A phenylalanine on a strand of the target lay amid the hydrophobic side chains of this site, with lysines and arginines along one flank. The target was a DUF7793 domain-containing protein from Flavobacteriaceae, and the binder was a helical minibinder of 82 residues. Every structure and outcome described here is a model's prediction, with no experiment behind it.

Target sequence: MRRSHENKYAIYLITEELMHIIYKKDLSIDLKVAQVVVRDRMKLQNGREMPVLCDIRSVRKVNKQARDYLALEGSQWITALAFLIDPPVTDVISSIYVSTQAQSMPTQSFTDKSEALAFLKQHGQL

Starting binder: NNEEEEEDLEDNLEDQAELIKKMSPEQLKVLAENFPELSEVAEAQAKGEFKPKSPEYREAMRQKEVKEGISLILFVARFILQ

Folding the sequences together gives this model.
């Protein structure tokens, strides 16, 4: 069963197997925005770890305080993270992705939603 | 507000420099192809000549108006390169 939630900054589509977050158009993410988005995500997860599909294709920019918050405190309860993001950003990110090591939270970016979902199924199991 | 935008620029330039210093010549080529405003910095790093704290670097980046896409690269990289 899929549930949905929406706040000022994002739409959340949640199932037993996936947390799908879609950031709204032209959003500039600062610390306050990041904190609201994480608070609602964690409330919907209700103490359950889940893989996250994070659609940032409509995001304009993310400042340093937000980047640090989202990567540290804001990554709790995430088993694997897939970003949906458009070129040219994805081309650069793909070139710097060199990890063959297991990460505590596997993370990768994609232009193709189907590939992102496959990644999350492979790496997001508890 | 200009003070917040200036702080964001300085923070992004610092994080951008840290990322660029970790990149291989092949990765720097991809960066320059997709973000031409960074081609001179990428070339300097590939030659071992990049001075991230230099006034020249900081002034060049102010004049070129670093694209918003860089903050998205820095965002995703923050998770991948921990």
């Amino acid at each position: 069963m899929r549930r949905s939630h929406e706040n000022k900054y994002a739409i959340y589509l949640i199932t037993e197997e996936l947390m799908h977050i879609i950031y709204k158009k032209d959003l500039s993410i600062d610390l306050k925005v990041a904190q609201v988005v994480v608070r609602d995500r964690m409330k919907l997860q209700n103490g359950r770890e889940m893989p996250v599909l994070c659609d940032i294709r409509s995001v304009r920019k993310v400042n340093k305080q937000a980047r640090d918050y989202l990567a540290l405190e804001g990554s709790q309860w995430i088993t694997a993270l897939a970003f949906l993001i458009d070129p040219p950003v994805t081309d650069v990110i793909s070139s710097i992705y060199v990890s063959t090591q297991a990460q505590s939270m596997p993370t990768q970016s994609f232009t193709d939603k189907s590939e992102a979902l496959a990644f999350l199924k492979q790496h997001g199991q508890l | 507000n200009n003070e917040e935008e200036e702080e964001d620029l300085e923070d992004n330039l610092e994080d951008q420099a840290e990322l660029i210093k970790k990149m291989s010549p092949e990765q720097l080529k991809v960066l320059a192809e997709n973000f031409p405003e960074l081609s001179e910095v990428a070339e300097a790093q590939a030659k071992g000549e990049f001075k991230p704290k230099s006034p020249e670097y900081r002034e060049a980046m102010r004049q070129k108006e670093v694209k918003e896409g860089i903050s998205l690269i820095l965002f995703v990289a923050r998770f991948i390169l921990q």

The binder's fifth helix lay across that phenylalanine, the target's Phe83, and touched it through Phe75, Val76 and Phe79. Its second helix rested against the target's Val92 and Ser95, and its first faced the target's Lys64 and Arg67. Each variant was compared with the parent sequence, meaning the best design up to that point.

## Variant 1: G69P

The binder's Gly69, in the fifth helix, only grazed the target's Val89. What G69P did, basically, was sharply reduce predicted binding. No reliable pose emerged. Proline lacks a backbone amide hydrogen and restricts the chain, so it may have distorted the helix that supplied most of the interface.

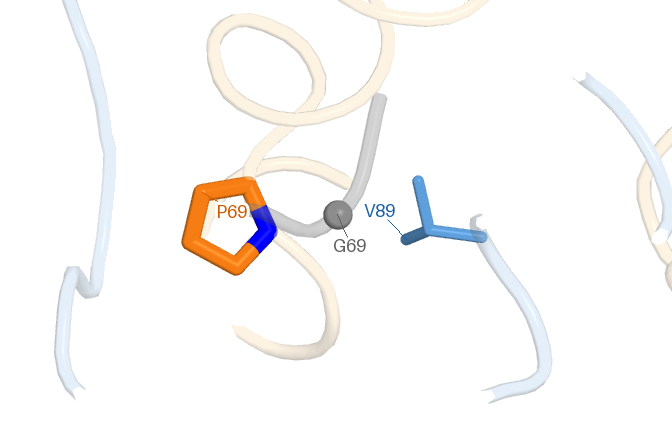
G69P overlaid on the parent's pose near Val89, with the old side chain gray, the new one orange and target residues blue. Each close-up shows one of several predicted models, with close polar atoms joined by dashes; a bond that most other predictions lack is treated as absent in the text.

## Variant 2: L19N

Leu19, in the binder's first helix, brushed the target's Ile96. As far as predicted binding went, L19N was strongly detrimental, and the binder could not be placed with confidence. So faint a contact hardly explained this; the leucine may also have provided hydrophobic packing within the binder that asparagine could not.

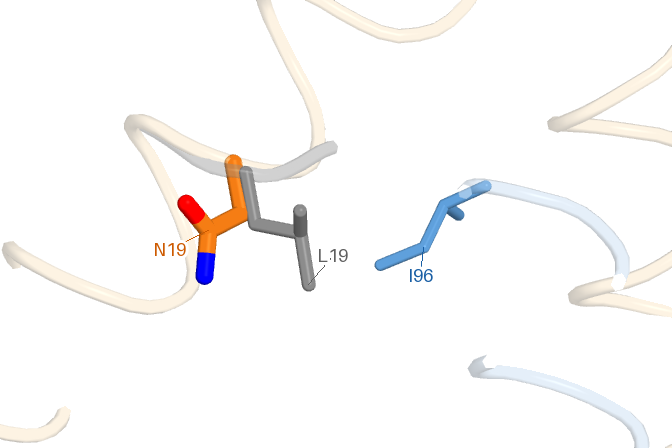
L19N overlaid on the parent's pose, beside the target's Ile96.

## Variant 3: I73A

The binder's Ile73, in the fifth helix, sat against the target's Val89 and Val92. With I73A, the binder was expected to bind far less readily, and it had no dependable pose. A methyl group probably could not fill the space that isoleucine had occupied against these valines.

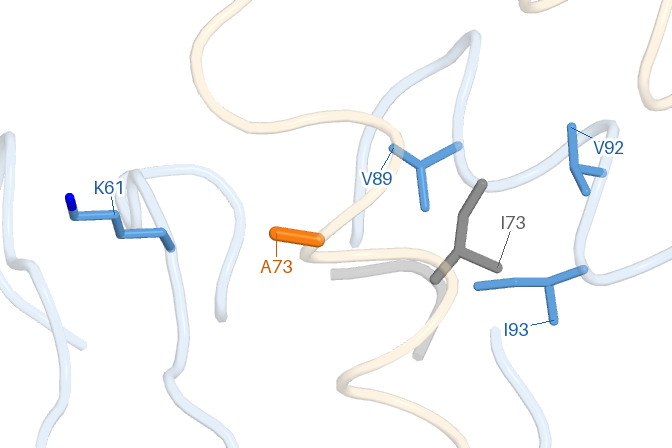
I73A overlaid on the parent's pose, with the target's Lys61, Val89, Val92 and Ile93.

## Variant 4: Y57H

Tyr57, in the binder's fourth helix, made no lasting contact with the target. Modelling Y57H suggested much poorer binding, with no convincing placement of the binder. The interface offered no explanation, though the tyrosine may have supported the binder's own fold.

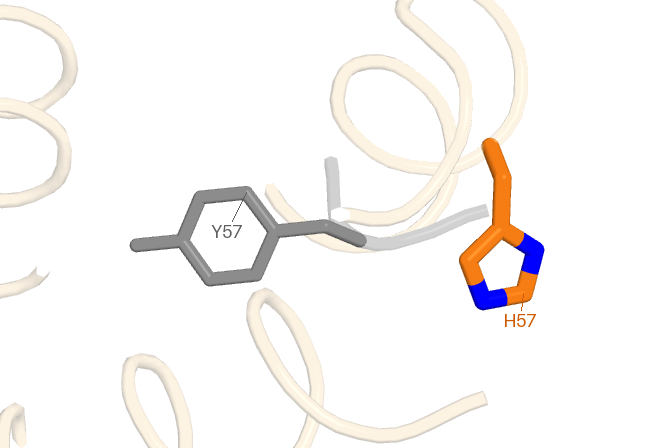
Y57H overlaid on the parent's pose, with no target residue near enough to draw.

## Variant 5: I80E

Near the end of the fifth helix, the binder's Ile80 leaned on the target's Tyr97 and Thr107. Against the target, the I80E form was predicted to perform far worse than the parent sequence. Its pose was unresolved. The position likely needed nonpolar bulk, and a carboxylate would be costly to shield from water there.

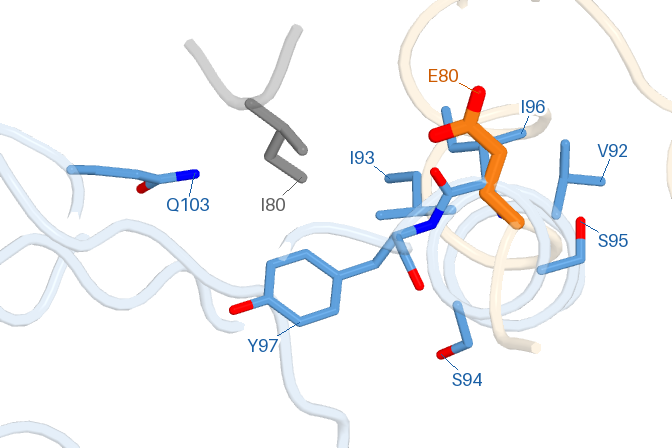
I80E overlaid on the parent's pose, with the target's Val92 through Tyr97 and Gln103.

## Variant 6: D11L

Asp11, in the binder's first helix, lay against the target's Lys64. What D11L did was cut predicted binding severely, leaving no trustworthy pose. Leucine removed a negative charge beside a positive part of the target, which plausibly mattered even though Asp11 formed no salt bridge.

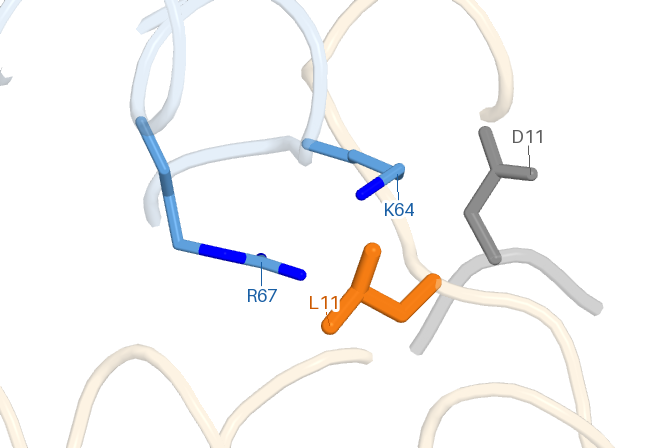
D11L overlaid on the parent's pose, near the target's Lys64 and Arg67.

## Variant 7: D11V

The same binder aspartate next to the target's Lys64 became valine. For computed binding, D11V was highly detrimental. Val11 had no persistent target contact, and the binder's Asp15, Glu68 and Phe79 lost their packing against the target's Lys64, Lys61 and Met105, respectively. Leucine and valine differ in shape, so their shared loss of the acidic group seemed the likeliest cause.

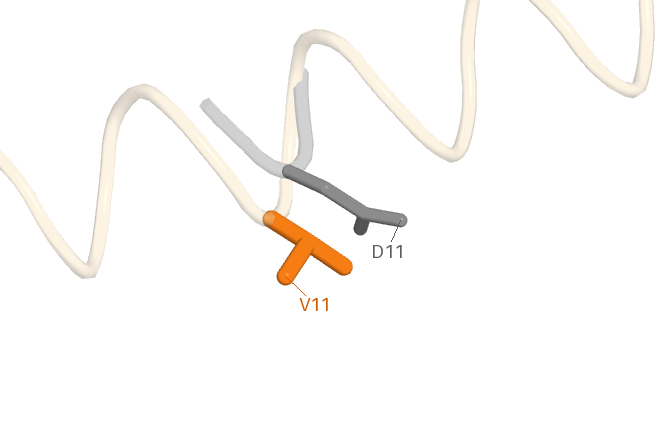
D11V with the old binder overlaid on the new pose, and no target residue near enough to draw.

## Variant 8: L74H

The binder's Leu74, in the fifth helix, rested on the target's Arg67. Carrying L74H, the binder was predicted to bind much less readily, and no firm pose was found. Leucine can pack along the aliphatic stem of an arginine, a role that the more polar histidine ring probably filled poorly.

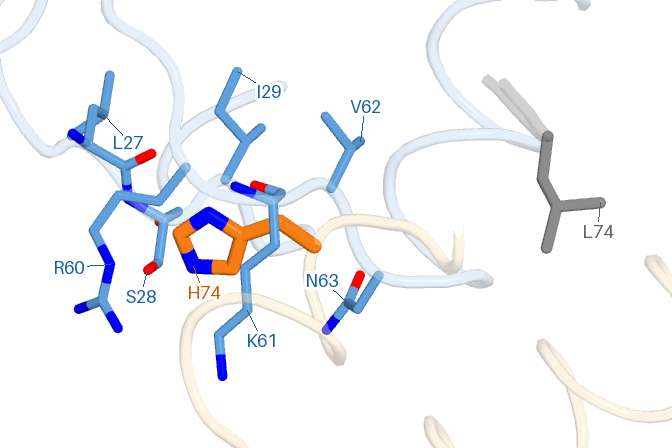
L74H overlaid on the parent's pose, with the target's Leu27 through Ile29 and Arg60 through Asn63.

## Variant 9: N34W

Asn34, in the binder's second helix, touched the target's Pro88 and Val92. The prediction for N34W suggested poorer binding. Trp34 kept those neighbors and also reached the target's Asp91, so the contacts alone did not account for the decline. A large indole may have suited this spot beside an acidic residue less well than a small amide.

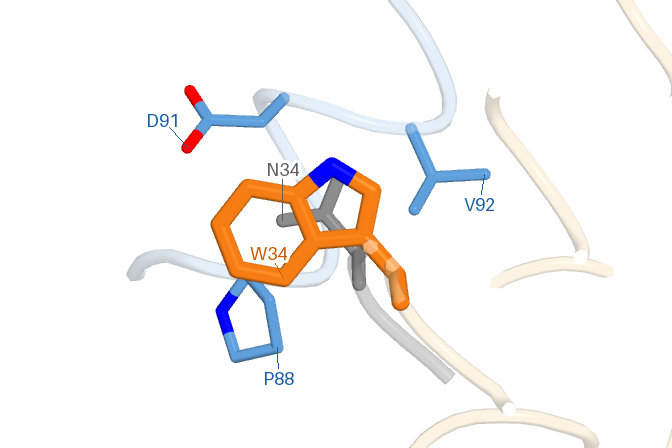
N34W with the target's Pro88, Asp91 and Val92.

## Variant 10: L72Y

The binder's Leu72, in the fifth helix, nestled against the target's Val59, Ile85 and Val89. The L72Y form performed worse than the parent sequence in the prediction. Tyr72 still met Val59 and Val89 and hydrogen-bonded to the Val59 backbone, but it lost Ile85. The binder's Arg78 gained contact with the target's own Leu72, while the binder's Glu68 slipped off Lys61. The new hydrogen bond apparently did not repay a poorer fit among aliphatic side chains.

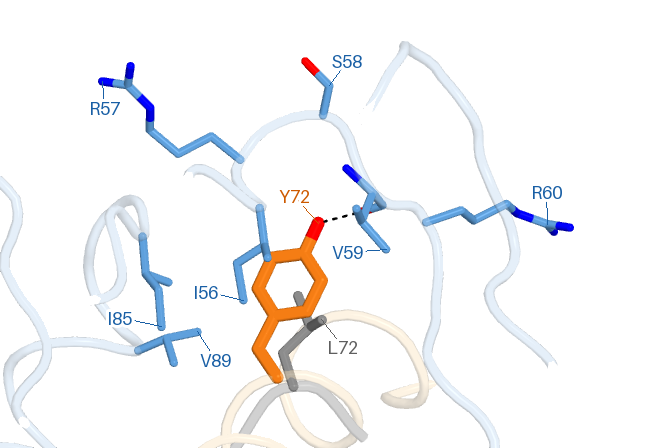
L72Y with the target's Ile56 through Arg60, Ile85 and Val89.

## Variant 11: I73W

Tryptophan replaced the binder's Ile73, which contacted the target's Val89 and Val92. What I73W did was greatly reduce modelled binding. Trp73 only skimmed the target's Val92 and Ile96. The binder's Gln27 lost its packing and backbone hydrogen bond with the target's Ser95, and Glu68 left Lys61. Together with the alanine result, this suggested a space sized for a medium side chain.

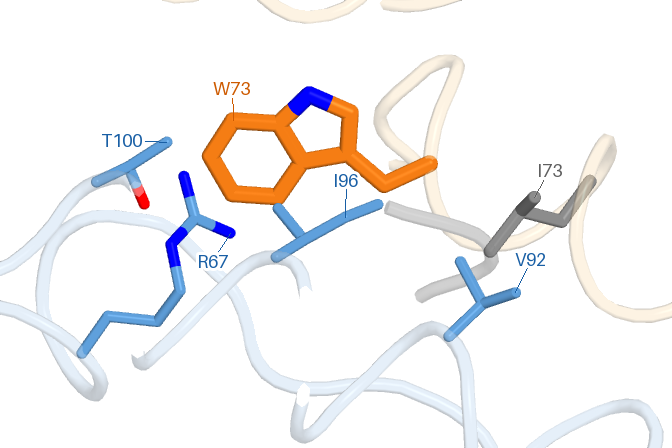
I73W with the old binder overlaid on the new pose, showing the target's Arg67, Val92, Ile96 and Thr100.

## Variant 12: K21S

Lys21, in the binder's first helix, had no regular contact with the target. As far as predicted binding went, K21S was beneficial, and this variant became the parent sequence. Ser21 did not engage the target either. Elsewhere, the binder's Leu19 settled onto the target's Ile96, Val30 reached Asp91 and Gln82 reached Ala71, while Glu68 lost Lys61 and Leu72 lost Val89. The benefit was presumably indirect, perhaps a small shift in how the helices sat.

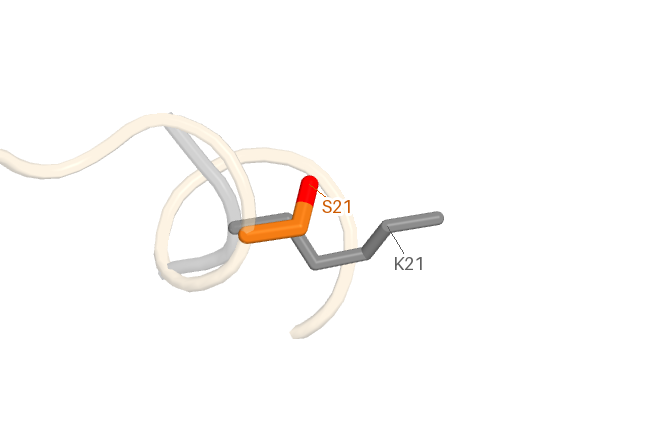
K21S, with no target residue near enough to draw.

## Variant 13: I80G

In the new parent sequence, the binder's Ile80 touched the target's Tyr97, Thr100 and Thr107, and its backbone hydrogen-bonded to Gln103. With I80G, the binder was expected to bind far less readily, and its placement was uncertain. Glycine, like glutamate earlier, took away the branched hydrocarbon that seemed necessary here, and it may also have loosened the helix.

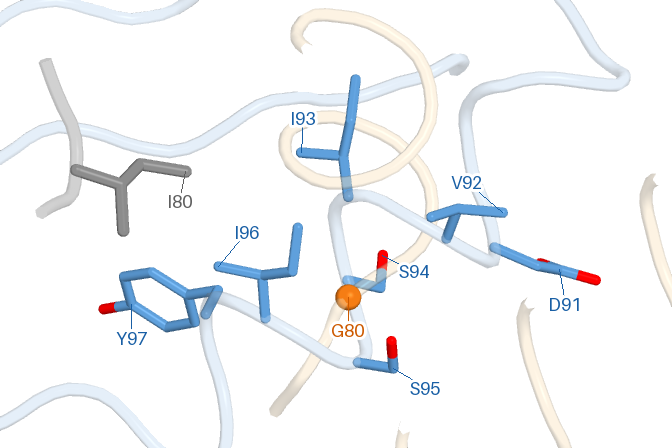
I80G overlaid on the parent's pose, with the target's Asp91 through Tyr97.

## Variant 14: L81M

The binder's penultimate residue, Leu81, lay on the target's Ile96. Modelling L81M pointed to poorer binding. Met81 still touched Ile96, but the binder's neighboring Gln82 lost the target's Ala71. The more flexible methionine may have held the helix end less firmly, although the contacts changed little.

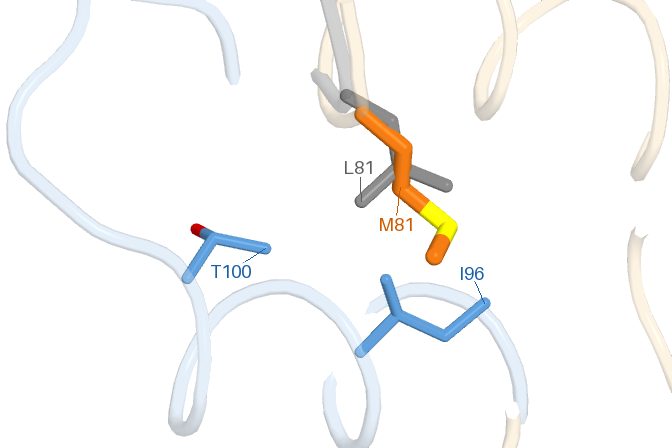
L81M with the target's Ile96 and Thr100.

## Variant 15: N12D

Asn12, in the binder's first helix, formed a hydrogen bond with the target's Arg67. Against the target, the N12D form was predicted to perform better than the parent sequence, and it was carried forward with K21S. Asp12 made a salt bridge with Arg67, while the binder's Phe35 lost contact with the target's Pro88. Aspartate has nearly the shape of asparagine, so the gain probably came from adding a complementary charge where the side chain already fitted.

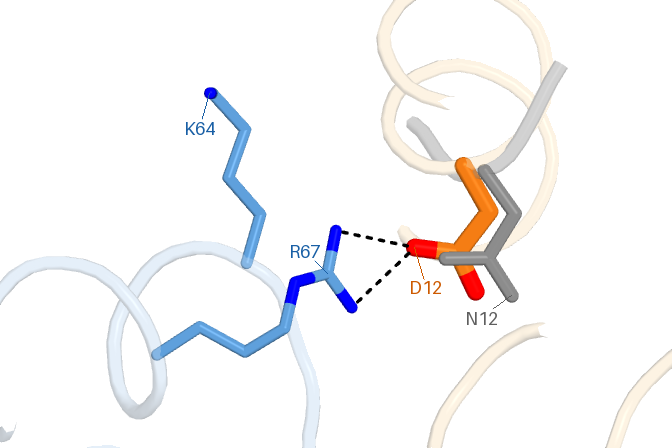
N12D with the target's Lys64 and Arg67.

## Variant 16: I73W

The tryptophan mutation returned, now on the K21S+N12D parent sequence, where the binder's Ile73 still contacted the target's Val89 and Val92. What I73W did here was reduce predicted binding, though by a smaller margin than before. Trp73 kept Val92 but lost Val89. The binder's Met23 and Gln27 replaced Leu19 against the target's Ile96, while Gln27 stopped packing against Ser95 and Val30 left Asp91. Again the indole seemed too bulky to fit without disturbing nearby helices.

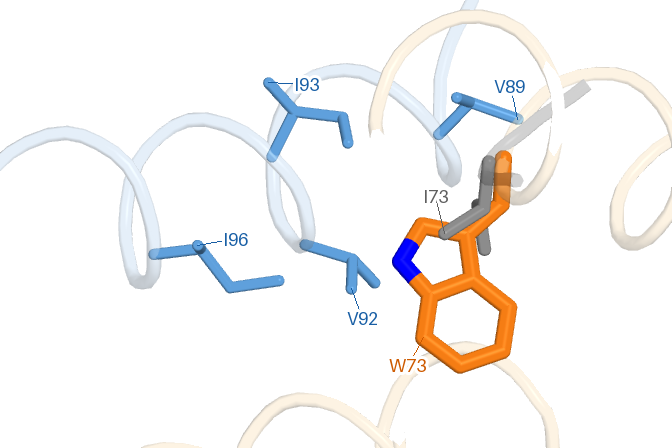
I73W with the target's Val89, Val92, Ile93 and Ile96.

## Variant 17: V30I

The binder's Val30, in the second helix, met the target's Asp91, Val92 and Ser95. For computed binding, V30I was about neutral, and the parent sequence was retained. Ile30 kept Asp91 and Val92 but no longer touched Ser95. The position appeared to tolerate a slightly longer branched side chain without profiting from it.

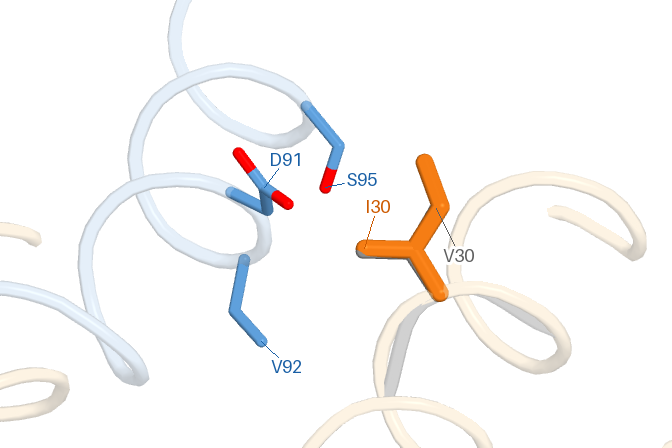
V30I with the target's Asp91, Val92 and Ser95.

## Variant 18: R78P

The binder's Arg78, in the fifth helix, formed a salt bridge with the target's Asp68 and lay against Ala71. With R78P, the binder was predicted to bind less readily. Pro78 made no salt bridge and only grazed Ala71. The binder's Gln27 lost a hydrogen bond to the target's Ser99 and replaced Leu19 against Ile96. The binder's Lys64 also moved away from the like-charged Arg60 of the target, but that relief was probably outweighed by the missing ion pair, helix strain or both.

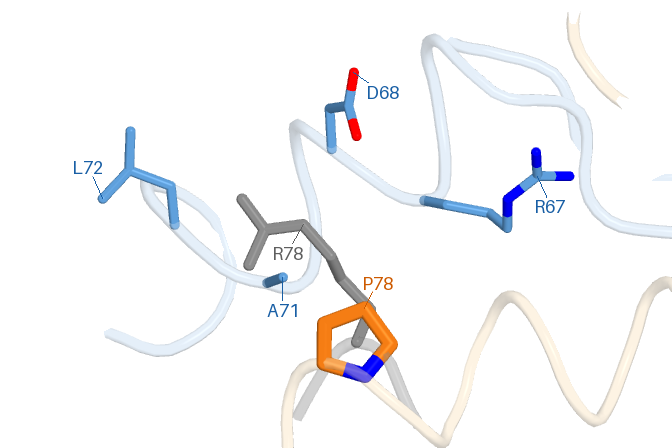
R78P with the target's Arg67, Asp68, Ala71 and Leu72.

## The resulting design

The best design overall was K21S+N12D. Its predicted binding was far better than that of the starting binder, and its interface was modelled with confidence.

Final binder: NNEEEEEDLEDDLEDQAELISKMSPEQLKVLAENFPELSEVAEAQAKGEFKPKSPEYREAMRQKEVKEGISLILFVARFILQ

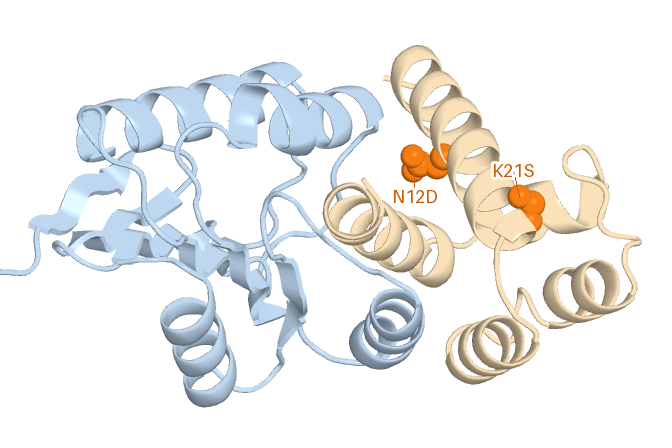
The whole final complex, with the target pale blue, the binder pale orange and the side chains changed by K21S+N12D as orange spheres.

## What the target wanted

The predictions favored an unbroken, largely hydrophobic fifth helix. The binder's Phe75, Val76 and Phe79 covered the target's Phe83 and its neighbors, although they were never mutated. Around them, medium aliphatic side chains fared best among those tried: Leu72 against the target's Val59, Ile73 against Val89 and Val92, Leu74 along Arg67, Ile80 against Tyr97 and Thr107, and Leu81 against Ile96.

Along the polar flank, the predictions favored complementary charge. The binder's Asp11, Asp12 and Asp15 faced the target's Lys64 and Arg67, Glu68 paired with Arg60, and Arg78 paired with Asp68. Binder position 30 accepted valine or isoleucine. Serine was preferred to lysine at position 21, and Leu19 and Tyr57 were worth keeping despite modest or absent target contact.

The predictions disfavored proline in the fifth helix, large aromatics at binder positions 34, 72 and 73, and nonpolar replacements for Asp11. They also argued against shrinking Ile73 or Ile80, or putting polar side chains at positions 19, 74 and 80.